# Substitutions in a minibinder against an NlpC/P60 domain-containing protein

The target is an NlpC/P60 domain-containing protein from Leuconostoc fallax.

Target sequence: MHNSPILEKQSGSSIQVAFNLINTSYSQLNSGEWVAAVLNHSDYKPKNHYKWSNEISTQVNQIHQMIGVLQATPGDLLFWGIPANPYHVGIYIGGNQFIAAKLGQETAKVQVLSKDWYPNFAGKTV

Starting binder sequence: MKRYRELLERPRNNPAFRKQVDFIREGEGEGLTPEELAERFPIPALSSSLRSDLGDIFSLYASGDPESRRLWEEIAR

Folding the sequences together gives this model.
Amino acid sequence: MHNSPILEKQSGSSIQVAFNLINTSYSQLNSGEWVAAVLNHSDYKPKNHYKWSNEISTQVNQIHQMIGVLQATPGDLLFWGIPANPYHVGIYIGGNQFIAAKLGQETAKVQVLSKDWYPNFAGKTV
Amino acid sequence: MKRYRELLERPRNNPAFRKQVDFIREGEGEGLTPEELAERFPIPALSSSLRSDLGDIFSLYASGDPESRRLWEEIAR
């Protein structure tokens, strides 16, 4: 009940939404669209807007603070590509893991961060 | 898989899109890493819709796992 006075853990609410959406039929979403769907169903609001954009480059301007990947906490966004030209985004869930939608898959997948394909920066969602 | 099938056909029907896919393939052939290509990729000149689609394709190329590599090779053919 998103409009009810429900007490939710900050990072837990975005992560809980992410896990709920992992099993939905949003198989046609790109990574930006999936992250937007998660965050817009959560209590987390973008900087200076009331809804998160589907576009990754716009999401970079909507995060509350750009941080390094090692500073990310569960619920923060991870971005691949330089800030002027990002090409992929996911939600960090802790434990060196993230969730992201990926082309060719029916649903978003939990993935392990790898030094062979590592995010360039992260963004606070609160 | 519907979005993937749409993007398989995109380079055949859109010369500007084909050019960007070829740019990635050429850089791969020159031995550029995904990081080096991401810095040089001329995405700023594209519409937001084309940029998003190319970002998805680039993620297939860049992530490097066997399934993503297979899907990338099919698009780049």

All structures and binding changes described here are computational predictions, not laboratory measurements.

## 1. R3K

R3K is predicted to impair binding. Lysine rests against target Gln28 and Leu103 as the binder's loop residue Arg3 does, while binder Ile43 loses its contact with target Asn85. Charge and local contacts are preserved, so the cause is unclear.

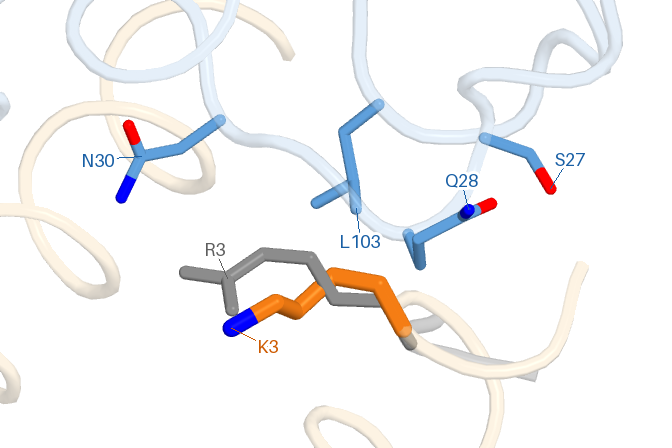
R3K beside target Gln28 and Leu103, with the old side chain gray, the new one orange and target residues blue. Only one of the repeated predictions is pictured each time, with dashes for its possible hydrogen bonds; the text follows the consensus of the predictions, so the two can differ.

## 2. K2R + S59M + D65N

This combination is expected to hurt severely, and it yields no reliable complex. In the parent, Lys2 contacts target Gln28, Ser59 in helix 3 hydrogen-bonds to target His88, and Asp65 forms a salt bridge with target Lys102. Methionine lacks the hydroxyl and asparagine the charge, so either could contribute.

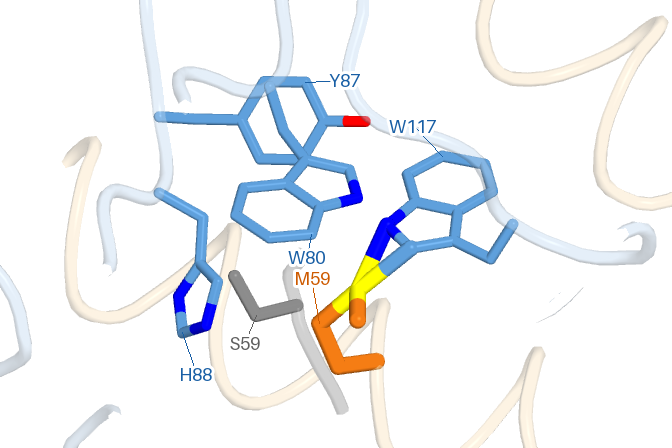
S59M with target Tyr87, His88 and Trp117.

## 3. I43R + L60I

Predicted binding diminishes sharply with I43R + L60I, and the binder cannot be placed with confidence. The parent's loop residue Ile43 lies against target Asn85, and Leu60 in helix 3 against target Leu103. The added charge or the altered branching may disturb these contacts.

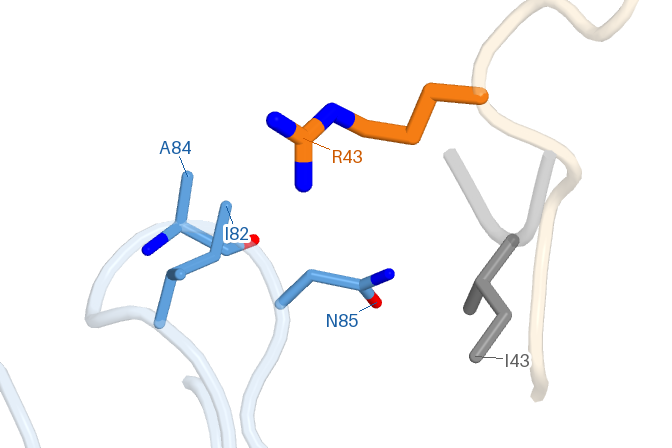
I43R near target Ile82 and Asn85, overlaid on the parent's pose.

## 4. K2P + G55V

K2P + G55V is predicted to impair binding greatly, leaving the binding mode unresolved. Proline replaces the binder lysine that contacts target Gln28 and restricts the loop backbone. Valine adds bulk in helix 3, where Gly55 only grazes target Tyr87, and may crowd that ring.

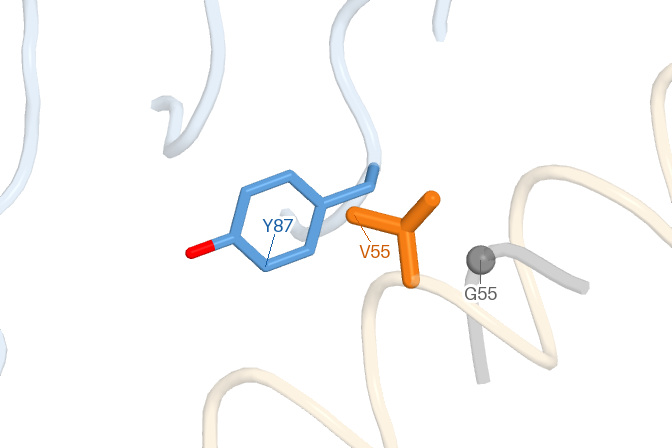
G55V beside target Tyr87, overlaid on the parent's pose.

## 5. L7V + G55A + I75P

These substitutions are expected to hurt substantially, and no dependable complex emerges. Binder Leu7 contacts target Leu103, while Gly55 and Ile75 only brush target Tyr87 and Leu103, respectively. Valine has less reach than leucine and proline could break helix 4, but the three effects cannot be separated.

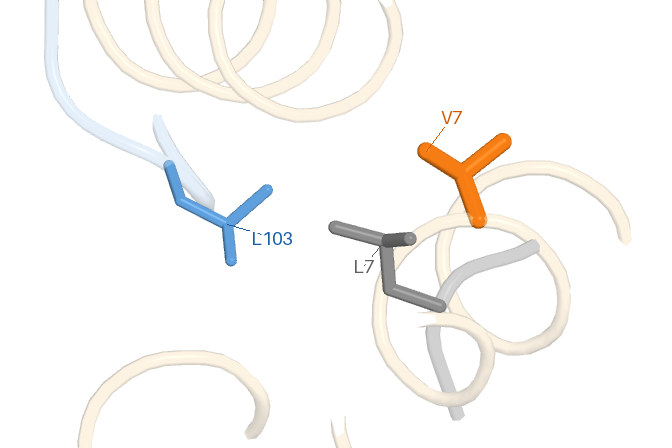
L7V beside target Leu103, overlaid on the parent's pose.

## 6. K2V + L60W

K2V + L60W leaves predicted binding essentially unchanged, and the parent is retained. Binder Val2 has only a marginal contact with target Gln28, while Trp60 keeps the packing against target Leu103 and adds a hydrogen bond to its backbone. Binder Arg3 gains a salt bridge with target Glu33, but Arg3 and Tyr4 both leave target Leu103. Gains and losses may cancel, and position 60 appears to have room for a large ring.

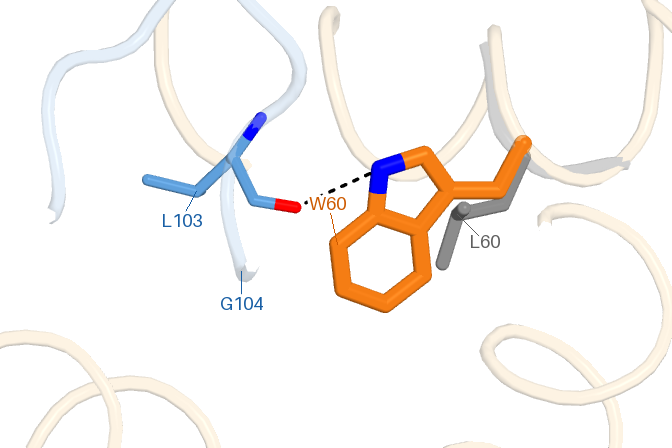
L60W with target Leu103 and Gly104.

## 7. P44S + I75M

P44S + I75M is predicted to improve binding and becomes the parent. The binder's loop residue Pro44 has no stable target contact, whereas Ser44 hydrogen-bonds through its backbone to target Asn85. Serine has the backbone NH that proline lacks, which may suit this polar site. Met75 gives up a marginal contact with target Leu103.

In binder helix 3, Arg51, Asp53 and Asp56 gain hydrogen bonds to target Ser57, Asn30 and the Ser31 backbone, respectively, although Ser59 loses its bond to target His88. Neither substitution can be credited alone.

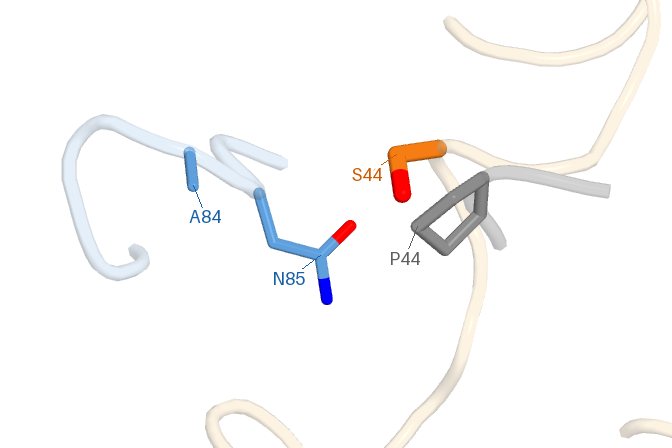
P44S near target Ala84 and Asn85.

## 8. A38R + I43F + D56V

A large loss of binding is predicted for this combination, which has no trustworthy placement. The parent's Asp56 hydrogen-bonds to target Ser31 and His88, and valine cannot make those side-chain bonds. Larger residues also replace binder Ala38, which lies against target Tyr87, and Ile43, whose backbone bonds to target Asn85. Lost polarity and crowding are both plausible causes.

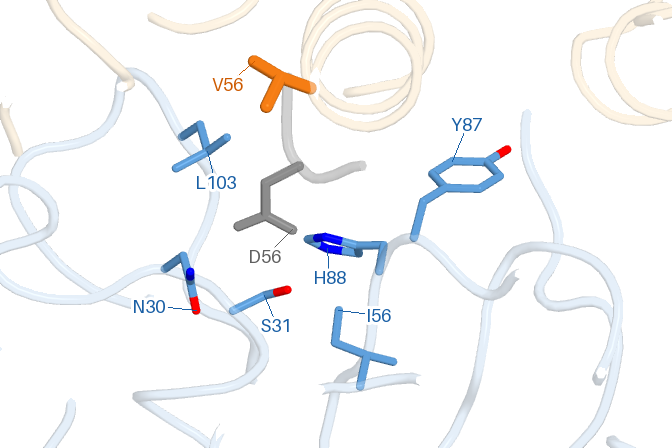
D56V among target Asn30, Ser31, Tyr87 and His88.

## 9. Y4M + L71T

Y4M + L71T is expected to hurt badly, with no reliable complex formed. In the parent's N-terminal loop, Tyr4 spans target Gln28, Leu29, Asn30 and Leu103, a surface that flexible methionine may cover less well. Binder Leu71 in helix 4 only skims target Leu103 and Gly104.

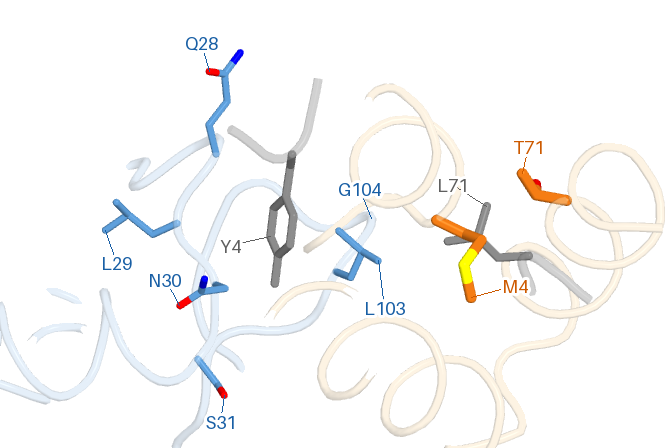
Y4M + L71T near target Gln28, Asn30, Leu103 and Gly104, overlaid on the parent's pose.

## 10. L60A

L60A alone is predicted to diminish binding greatly, and the binder's position becomes uncertain. Leu60 in helix 3 packs against target Leu103. A methyl group probably provides too little nonpolar surface to replace it, whether at the interface or within the binder's own fold.

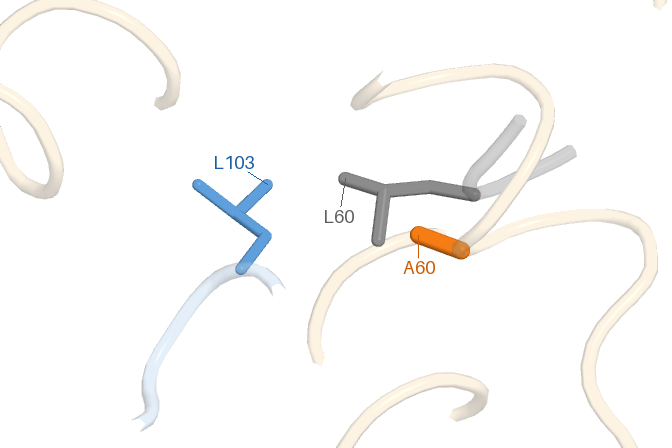
L60A beside target Leu103.

## 11. R10E + G29K + L71T

This combination is predicted to boost binding and is carried forward. Binder positions 10, in a loop, and 29, in helix 1, make no lasting target contact before or after, and Thr71 drops the marginal contacts of Leu71. Binder Arg5 and Asp56 gain hydrogen bonds to the backbones of target Gln28 and Leu103, respectively, while Leu60 leaves target Leu103 and Ala62 leaves target Tyr87.

The benefit appears indirect. Because L71T is tolerated here, Y4M is the likelier cause of the loss in round 9.

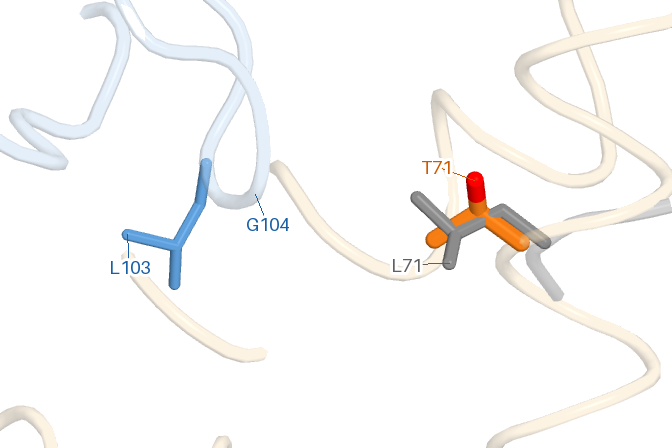
L71T near target Leu103 and Gly104.

## 12. L8E + R51F + G55V

These substitutions are predicted to impair binding severely. Glu8 loses the nonpolar contact of binder Leu8 with target Leu103, and Phe51 loses the faint contacts of Arg51 with target Glu55, Ser57 and Asn85. Val55 now presses on target Tyr87, while binder Asp56 loses its backbone bond to that residue and Ser52 separates from target Ile56. The added bulk may push helix 3 away.

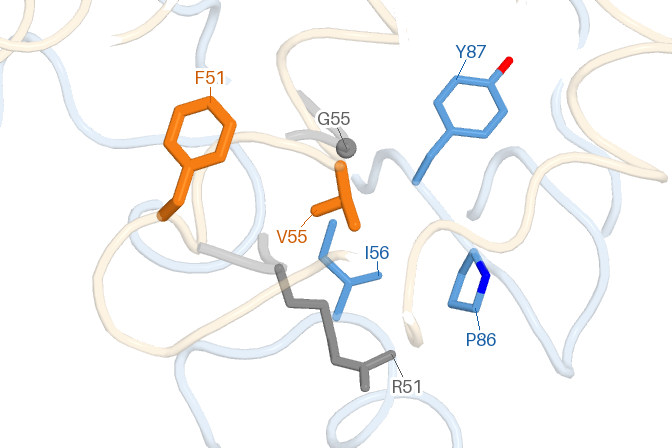
R51F + G55V with target Ile56, Pro86 and Tyr87, the parent overlaid on the new pose.

## 13. P42L + F58Y

P42L + F58Y is expected to hurt considerably. The binder's loop residue Pro42 only grazes target Asn85, whereas Leu42 reaches target Gly81 and Tyr87. Binder Tyr58 stays against target Tyr87, as Phe58 does. Despite other new packing, binder Ala38 leaves that ring and Ser52 loses its hydrogen bonds to target Glu55 and Ile56, suggesting an unfavorable shift of the binder.

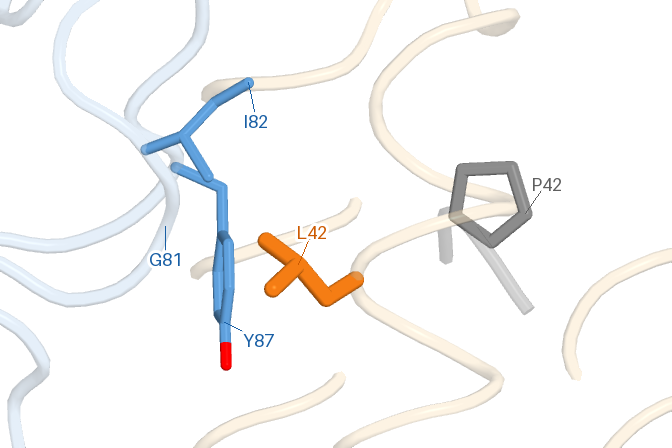
P42L with target Gly81, Ile82 and Tyr87, the parent overlaid on the new pose.

## 14. E39I + L60Q

The prediction for E39I + L60Q is diminished binding. Binder position 39 in helix 2 remains at the edge of target Ile82. Gln60 trades the packing of binder Leu60 against target Lys102 for a hydrogen bond to the target Leu103 backbone, while binder Asp56 loses its own bond there. The polar amide thus seems to add little while removing nonpolar surface.

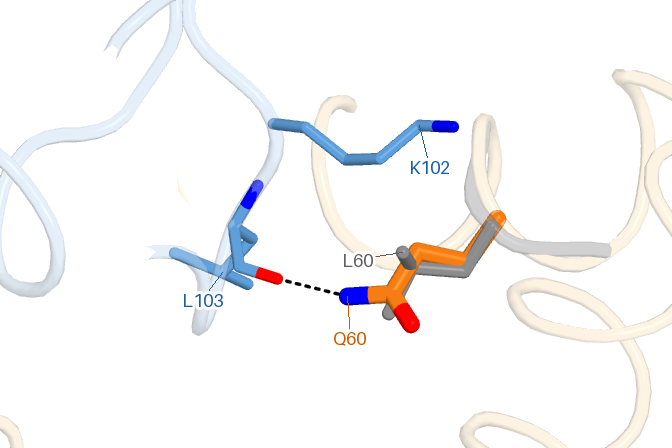
L60Q with target Lys102 and Leu103.

## 15. S48Y

S48Y is expected to help, and the variant becomes the parent. Neither serine nor tyrosine at this binder loop position contacts the target consistently, although binder Ala62 regains its packing against target Tyr87. Tyrosine may steady the loop before helix 3, but the contacts do not establish a mechanism.

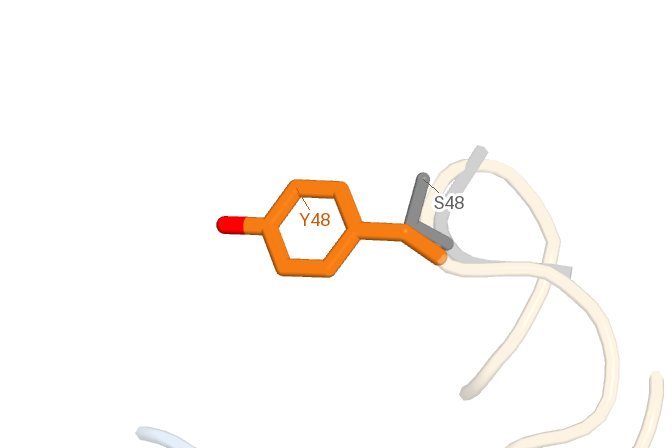
S48Y, with no target residue close enough to be drawn.

## 16. F41Y + G55A + A76V

Together these substitutions are predicted to impair binding. Binder Tyr41 gains a backbone hydrogen bond to target Asn85, as do Ile43 and Ser44, and position 76 stays clear of the target. Ala55 packs against target Tyr87, but binder Asp56 loses its backbone bond to that residue and Ser52 leaves target Ile56. The resemblance to round 12 suggests that even a methyl group at position 55 displaces helix 3.

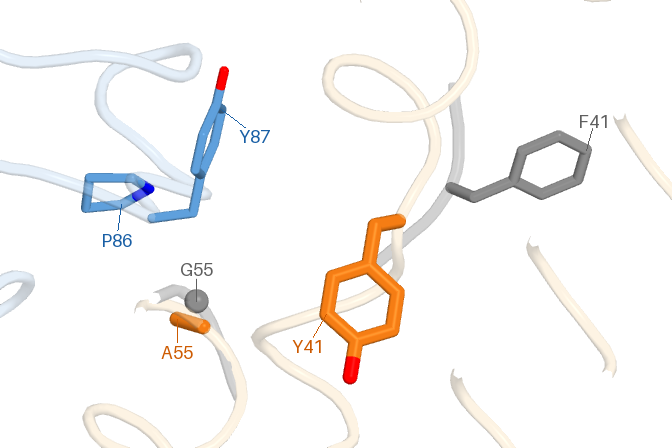
F41Y + G55A with target Pro86 and Tyr87.

## 17. D56T

D56T is predicted to diminish binding. Binder Thr56 keeps the hydrogen bonds to target Ser31 and the Tyr87 backbone but lacks the aspartate's bond to target His88. Binder Asp65 gains a salt bridge with target Lys102, while Arg5, Asp53 and Leu60 lose packing on target Leu103 or Lys102. A single hydroxyl apparently cannot serve all the partners of the carboxylate.

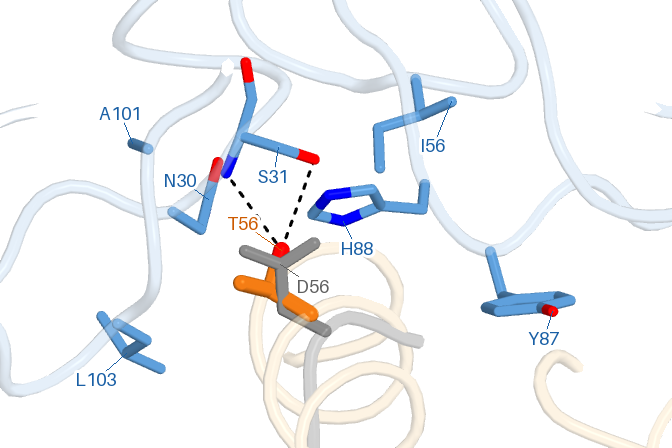
D56T among target Asn30, Ser31, Tyr87 and His88.

## 18. E39A + S44P + G55A

This combination is expected to hurt. Binder Ala39 retains little of the glutamate's contact with target Ile82. Restoring Pro44 removes the serine's hydrogen bond to the target Pro86 backbone and its packing against target Tyr87, consistent with a role for Ser44 in round 7. Ala55 again meets target Tyr87 as binder Ser52 leaves target Ile56, so any of the three may contribute.

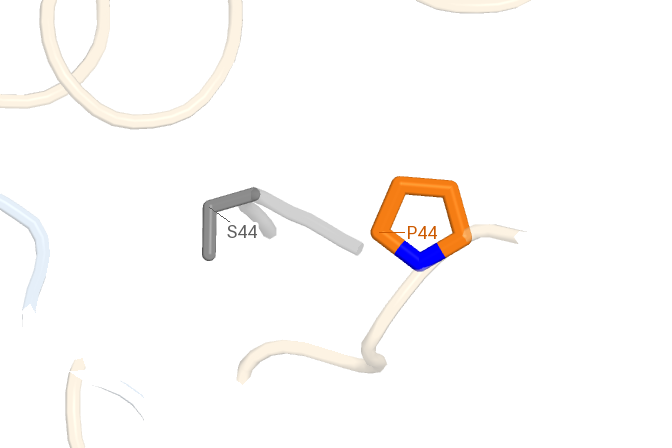
S44P, with the parent overlaid on the new pose and no target residue close enough to be drawn.

## 19. A38S + D53V

A38S + D53V is predicted to impair binding strongly. Binder Ser38 preserves the contact with target Tyr87. Val53 in helix 3 removes a negative charge near target Glu33, but forfeits the hydrogen bond to target Asn30 and the packing against target Leu103. Binder Arg5 also loses its salt bridge with target Glu33. These losses point to D53V, although it is not tested alone.

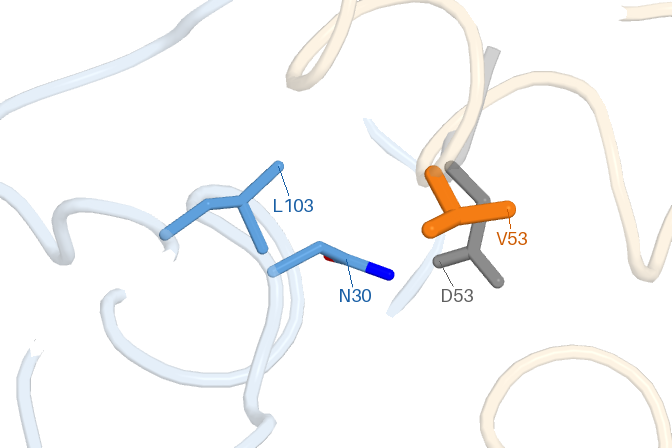
D53V with target Asn30 and Leu103.

## Final design and interface requirements

The best design is the round 15 variant, which carries R10E + G29K + P44S + S48Y + L71T + I75M. It has a confidently modelled interface and is predicted to bind far better than the starting design.

Final binder sequence: MKRYRELLEEPRNNPAFRKQVDFIREGEKEGLTPEELAERFPISALSYSLRSDLGDIFSLYASGDPESRRTWEEMAR

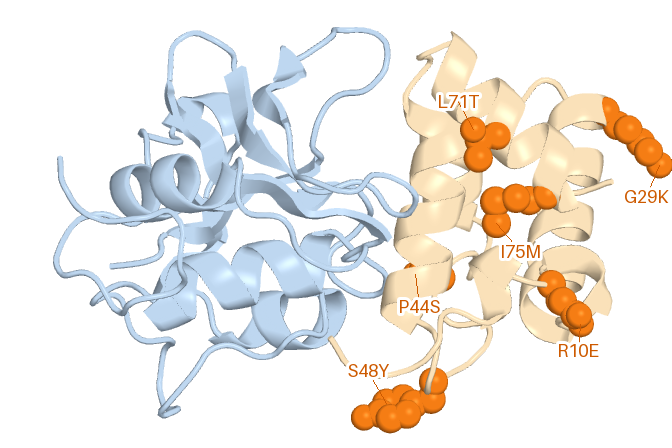
The final complex, with the target pale blue, the binder pale orange and side chains that differ from the start shown as orange spheres.

The predictions favor a polar core on binder helix 3. Asp56 bonds to target Ser31, His88 and the Tyr87 backbone, and even threonine is an inferior substitute. Binder Asp53 bonds to target Asn30, while Arg51 and Ser52 engage target Glu55, Ile56 and Ser57. Outside this helix, binder Arg5 pairs with target Glu33, and Ser68 bonds to target Lys102.

Packing surrounds this core. Target Tyr87 is covered by binder Ala38, Ile43, Ser44, Phe58, Ser59 and Ala62, target Trp117 by the small side chains at binder positions 59, 62 and 63, and target Leu103 partly by nonpolar Leu8 and Ile57. The predictions favor a sizeable nonpolar residue at binder position 60 and, less certainly, tyrosine at 4 and serine over proline at 44. Tyr48 is favored despite having no stable target contact.

The changes to avoid are shrinking binder Leu60, replacing Asp56 and probably replacing Asp53. Gly55 is also best retained, since every variant with alanine or valine there is predicted to bind less well, although each carries other substitutions. Extra packing on target Tyr87 is not favored when it costs helix 3 its hydrogen bonds.